# A nanobody against a DUF937 domain-containing protein

The target, a DUF937 domain-containing protein from Hyphomicrobiales (possibly one domain of it): MNELVSRVAENVGIAPDVAEKAIGMMLGFLQREADDGAVAKMIEAIPGASELVAKFNGEGAGSGGLLGGLMASFGGGVMALGQQLMSQGLGMGEITGLAKETMAVAREHAGDEVVDTVIASVPGLSQFV

The starting nanobody: EVQLVESGGGLVQPGGSLRLSCTTSTSTFSLYVVGWYRQAPGKQRELVASIFTDGTTEYADSMKGRFTISRDNARNTVFLEMNNLTTEDTAVYYCNAFNPDRTGSDADYWGQGTQVTVSS

Modelled complex:
Amino acid sequence: MNELVSRVAENVGIAPDVAEKAIGMMLGFLQREADDGAVAKMIEAIPGASELVAKFNGEGAGSGGLLGGLMASFGGGVMALGQQLMSQGLGMGEITGLAKETMAVAREHAGDEVVDTVIASVPGLSQFV
Amino acid sequence: EVQLVESGGGLVQPGGSLRLSCTTSTSTFSLYVVGWYRQAPGKQRELVASIFTDGTTEYADSMKGRFTISRDNARNTVFLEMNNLTTEDTAVYYCNAFNPDRTGSDADYWGQGTQVTVSS
């Protein structure tokens, strides 16, 4: 099992399949909204992250992807992502825990400079990580 | 524990305005990200607007220009000003308060809702 998925599932206290989907959705959100260069470096550095993005966002299939295309989107803000994650059964505390743990793993693999650039490029994200 | 009370709903004619309030007894409401959501009969609850702890706001695209979220931290109150209302805005409006420093199942709180009905 992917290190990122297992750490998030364990530390947040959610099922691994739920964590896997949620992480994929969050990383896809960052690809769409964060600094292109920094987010690419971050995803490349994390083992298995590009596969998660492709699985849940349809990377290369255009916006929306397989499952992402079935979910309503009303904008690109962090609270819009939060609403999408809540529709998957997550509470805001679990969503915040997922975000914090994901960025912690990202810092370990891509370094603080890359991750700080990603966070700073998305309005409101710094309040959650 | 945080308890949220919404108020200000009611019956209004199309084109009218309402101001909703979300109030809490906690002295630390300034630490919360607050969102307004609405749920019309037979529809899923949807985000309307959010206000972050630093005062930054986020709006659903369909609400831009008509709705304004604001906060008065001294009074532990968040407002939603709704202008140019249409029958499609008829719903129960809920506030949600979330402490971004918390993780786990008790990180956010919901009010019981206030009904907004737009009808001629």

Residues are numbered sequentially along each chain, not by an antibody scheme. All structures and binding changes here come from a prediction model, not from measurement.

The target's site is mostly helical. It offers nonpolar side chains at V78, M79, M86, M92 and F128, polar ones at Q83, T96 and Q127, and a glycine loop from G75 to G77. The binder's framework meets M79, Q83 and M86, its CDR1 touches M79, its CDR2 spans G77 to A80 and G124 to F128, and its CDR3 lies along M92 to K100. Edits always refer to the binder.

## 1. F98Y, R102K, T103M, G104E

With these CDR3 edits, the variant is a poorer predicted binder than the starting design. Y98 keeps the phenylalanine's packing on target M92, T96 and F128, and adds hydrogen bonds to T96 and the M92 backbone. K102, like the arginine, only grazes the target. M103 retains G97 and K100 but loses T96, while E104 gives up the glycine's backbone hydrogen bond with target G93. These losses may outweigh the new bonds, and the starting design remains the running best.

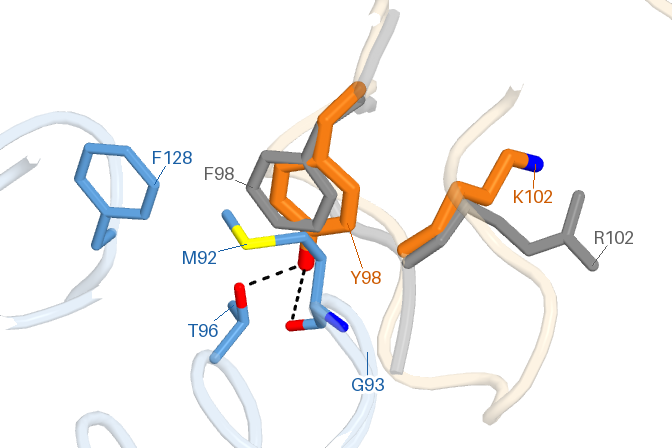
F98Y and R102K near target M92, G93, T96 and F128, with old side chains gray, new ones orange and target residues blue. Throughout, dashed lines are the polar contacts of just the one model drawn; only those that persist from model to model count as bonds in the text.

## 2. F52Q, T103L

Predicted affinity is far lower, and the model cannot place the binder reliably. In the running best, the CDR2 ring of F52 lies against target V78, M79, G124, Q127 and F128. A flexible, polar glutamine is probably a poor substitute on this largely nonpolar patch, although the simultaneous loss of T103, which rests on target T96, G97 and K100, may contribute.

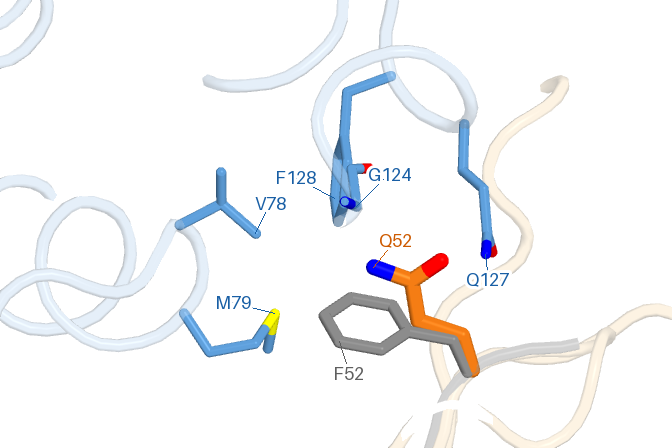
F52Q overlaid on the earlier pose, with target V78, M79, G124, Q127 and F128.

## 3. S50Y, E58W, F98N, D108Y

This variant underperforms badly in silico and has no dependable binding mode. In CDR2, the small S50 sits against target M79, and E58 hydrogen bonds to the backbone of M79 and A80. Large rings could crowd this area, and tryptophan cannot accept those bonds as a carboxylate does. In CDR3, the edits also disturb both residues that lie on target M92, making position 98 polar and position 108 bulky.

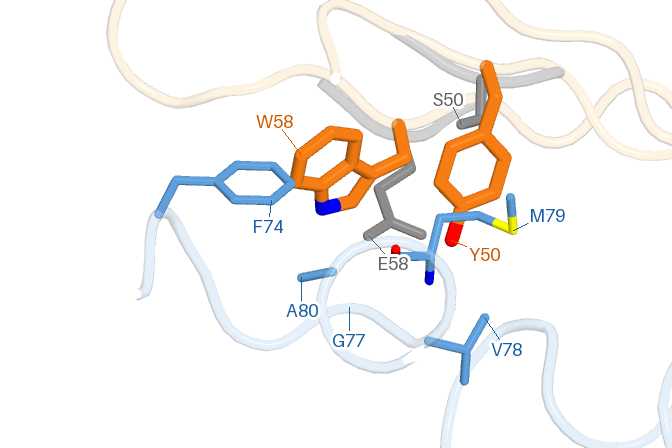
E58W and S50Y overlaid on the earlier pose, with target F74 and G77 to A80.

## 4. S50T, F98L, R102T, G104R

Together these edits are predicted to weaken binding greatly, leaving the pose uncertain. Threonine adds a branch beside target M79, leucine replaces the ring on M92, and position 102 had little contact to lose. Arginine may hinder the close backbone approach of G104 to target G93, but no single cause can be picked out.

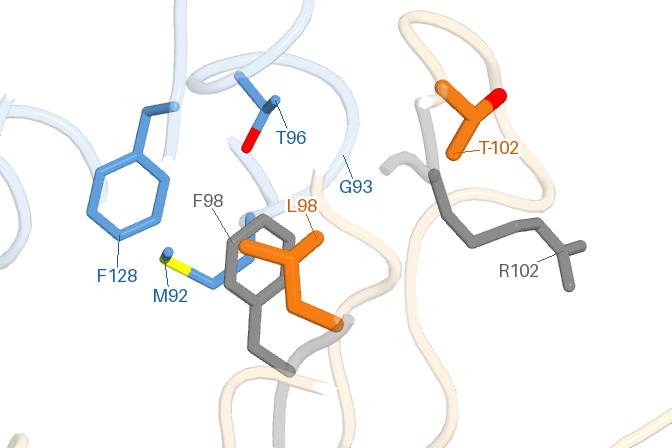
F98L and R102T beside target M92, G93, T96 and F128.

## 5. F52V, F98S

The pair is predicted to be strongly deleterious, and no reliable complex emerges. Both edits remove aromatic rings from the interface. Valine is nonpolar but probably too short to span target V78 to Q127 as F52 does, and serine offers little surface to target M92.

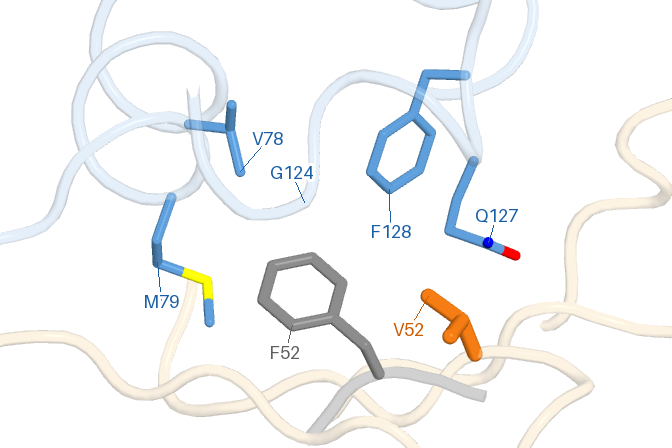
F52V with target V78, M79, G124, Q127 and F128.

## 6. L31G, V33I, V34M, D101R

This variant is a better predicted binder and becomes the running best, carrying all four edits forward. In CDR1, V33 touches only target M79, whereas the longer I33 also reaches Q127 and F128. Positions 31, 34 and 101 make no persistent contact before or after, and binder F98 loses its contact with target T96. The extra packing of I33 is the most visible explanation, though the other edits could act through loop shape or charge.

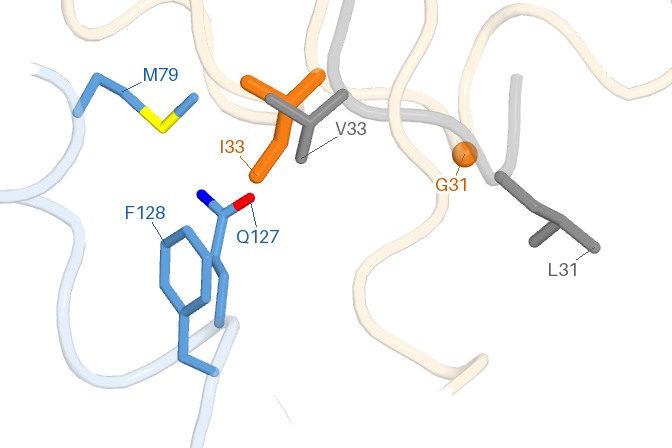
V33I and L31G with target M79, Q127 and F128.

## 7. F52I, D54E, E58L, G104L

Predicted affinity falls far below that of the new running best, and the binder's placement becomes uncertain. E58 in the running best hydrogen bonds to the target backbone from G77 to A80, which a leucine side chain cannot do. Isoleucine also lacks the flat face of F52. D54 and G104 only brush target Q127 and G93, respectively, so the edits at 52 and 58 are the likelier causes.

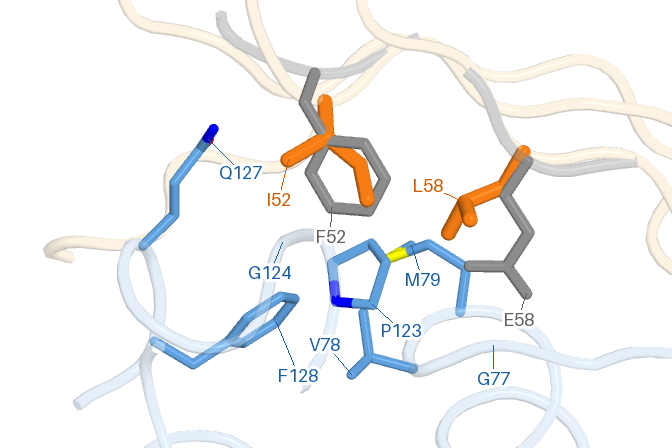
E58L and F52I overlaid on the earlier pose, with target G77 to M79, P123, G124, Q127 and F128.

## 8. S50V, T53W, E58V, T103H

The result is a much poorer predicted binder, without a trustworthy pose. Valine at 58 removes the carboxylate that holds the target backbone, and valine at 50 adds bulk against M79. In CDR2, T53 hydrogen bonds to target Q127 through both backbone and side chain, a close fit that tryptophan may disrupt. The effect of histidine near target T96 and G97 cannot be separated from the rest.

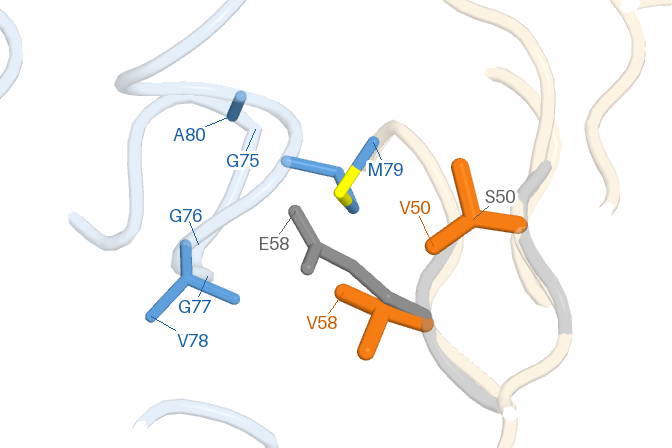
E58V and S50V overlaid on the earlier pose, with target G75 to A80.

## 9. F98I, D108Q

These CDR3 edits are predicted to strengthen binding greatly, and both join the running best. I98 still packs against target M92 but no longer reaches F128. Q108 touches M92 as the aspartate did, and binder I33 loses contact with target Q127. The contacts therefore do not explain the gain. A compact, branched side chain may fit M92 better, or removing a charge beside that methionine may help.

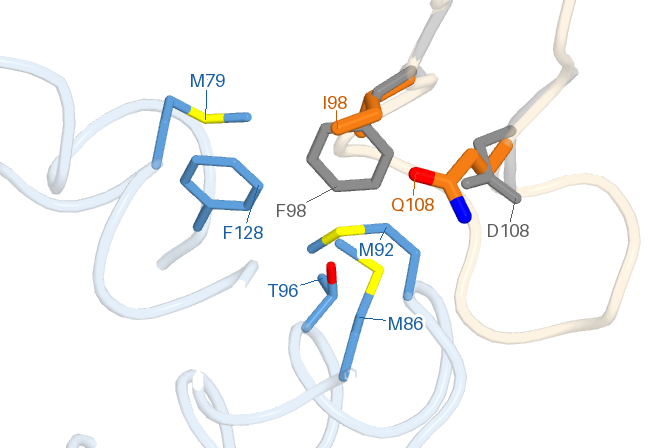
F98I and D108Q with target M79, M86, M92, T96 and F128.

## 10. I33L, T53F, D54N, R102Y

Binding is predicted to be much weaker, and the model settles on no convincing arrangement. T53 and D54 both hydrogen bond to target Q127 in the running best. Phenylalanine removes the threonine hydroxyl, and asparagine alters the aspartate's charge and bonding pattern, so the hold on Q127 may suffer. Leucine also reshapes the contact with target F128, while tyrosine replaces an arginine at the edge of the site.

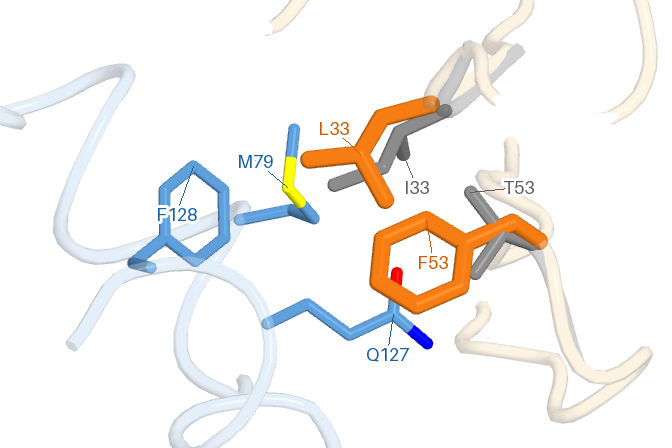
I33L and T53F overlaid on the earlier pose, with target M79, Q127 and F128.

## 11. T103Q, A107W

This CDR3 pair underperforms by a wide margin in silico. W107 extends the alanine's contact with target M92 to M86, but Q103 only skims G93, T96 and K100, where threonine packed on T96. Elsewhere, binder D61 gains contact with target G75, while the backbone hydrogen bonds from binder L47 to Q83 and T53 to Q127 disappear, as does the packing of binder P100 on F128. The large indole may lever the binder away from these contacts.

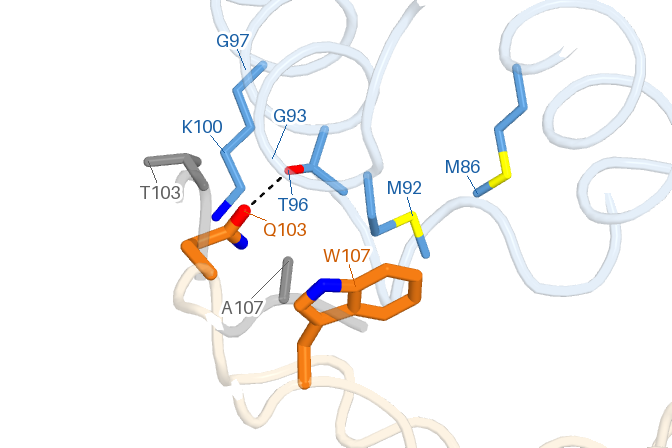
T103Q and A107W with target M86, M92, G93, T96, G97 and K100.

## 12. F52S, E58I

Predicted affinity drops sharply, and the pose is unresolved. Serine cannot cover target V78, M79, G124 and Q127 as the ring does, and isoleucine cannot hydrogen bond to the backbone from G77 to A80. Either loss could account for the result.

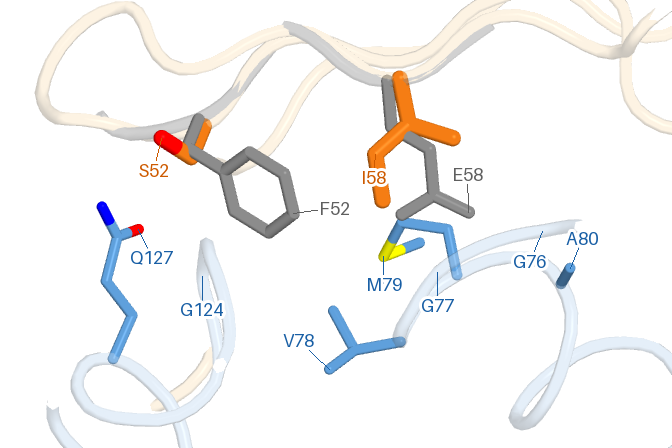
E58I and F52S overlaid on the earlier pose, with target G76 to A80, G124 and Q127.

## 13. I98F, P100I

The variant is a far poorer predicted binder, and its pose shifts. The restored F98 touches target M79 as well as M92, and I100 adds Q127 to the proline's contact with F128. Binder Y37 and Q108 gain contacts with target Q83, and binder L47 with A80. However, the backbone hydrogen bonds from L47 to Q83 and T53 to Q127 are lost, as in variant 11, along with T53's packing on Q127. A bulkier CDR3, lacking the proline's rigidity, may seat the binder less well despite the added contacts.

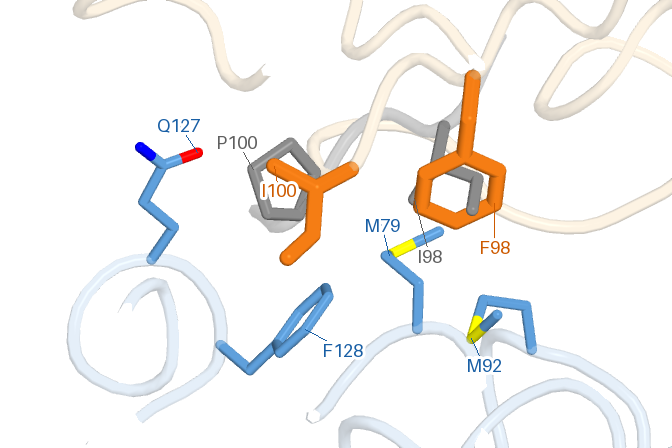
I98F and P100I with target M79, M92, Q127 and F128.

## 14. S50N, D54F, E58D, P100V

These edits are predicted to be highly deleterious, with no well-defined complex. Aspartate keeps the charge of E58 but may be too short to reach the target backbone. Phenylalanine removes the side-chain hydrogen bond from D54 to target Q127, asparagine enlarges the residue against M79, and valine replaces the proline on F128. Their shares of the loss are unknown.

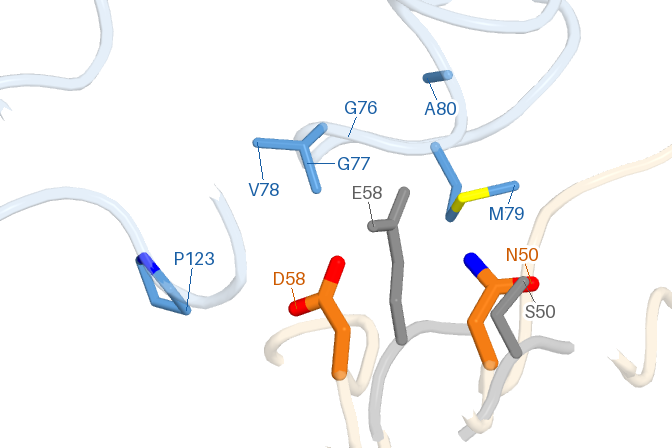
E58D and S50N with target G76 to A80 and P123.

## 15. I33M, D54T

The pair is predicted to weaken binding severely, and the binder has no reliable placement. Flexible methionine may fit target F128 less snugly than isoleucine, and neutral threonine may not reproduce the aspartate's hydrogen bond to Q127. The running best is unchanged.

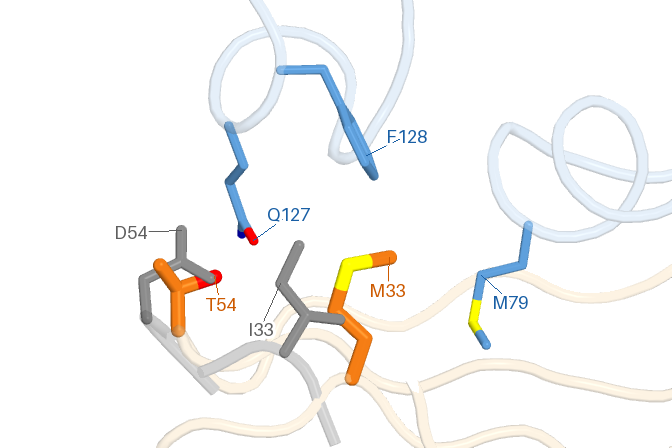
I33M and D54T with target M79, Q127 and F128.

## What the target wants

The best design overall is variant 9, which carries L31G, V33I, V34M, F98I, D101R and D108Q. It far outperforms the starting design in silico, and its interface is modelled with confidence.

Its sequence: EVQLVESGGGLVQPGGSLRLSCTTSTSTFSGYIMGWYRQAPGKQRELVASIFTDGTTEYADSMKGRFTISRDNARNTVFLEMNNLTTEDTAVYYCNAINPRRTGSDAQYWGQGTQVTVSS

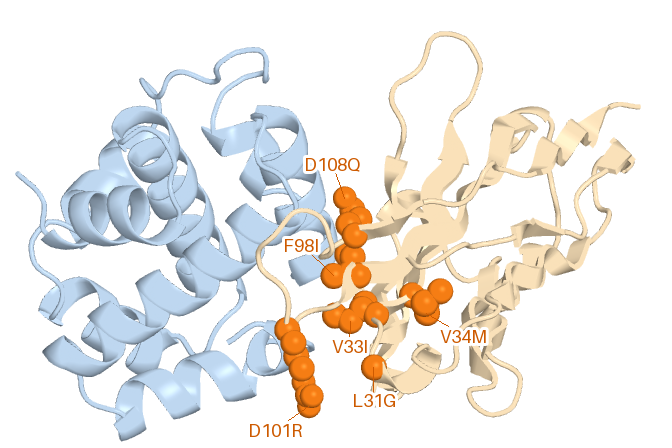
The final complex, with the target pale blue, the binder pale orange and side chains that differ from the start as orange spheres.

Because edits always came in groups, the preferences at single positions are inferences. In CDR2, the predictions favor an aromatic ring at 52 over target V78, M79, G124 and Q127, a glutamate at 58 that reaches the backbone from G77 to A80, and a small serine at 50 against M79. They also favor T53 and D54 as hydrogen-bonding partners for target Q127, with the framework backbone at R45 and L47 bonded to Q83.

Around target M92 and F128, the predictions favor modestly sized side chains: I98, A107 and a neutral Q108 on M92, and I33 and P100 on F128, with T103 on nearby T96. They disfavor variants that replace F52 or E58, enlarge S50, alter the partners of Q127, or add bulk to CDR3 at the expense of the backbone hydrogen bonds to Q83 and Q127.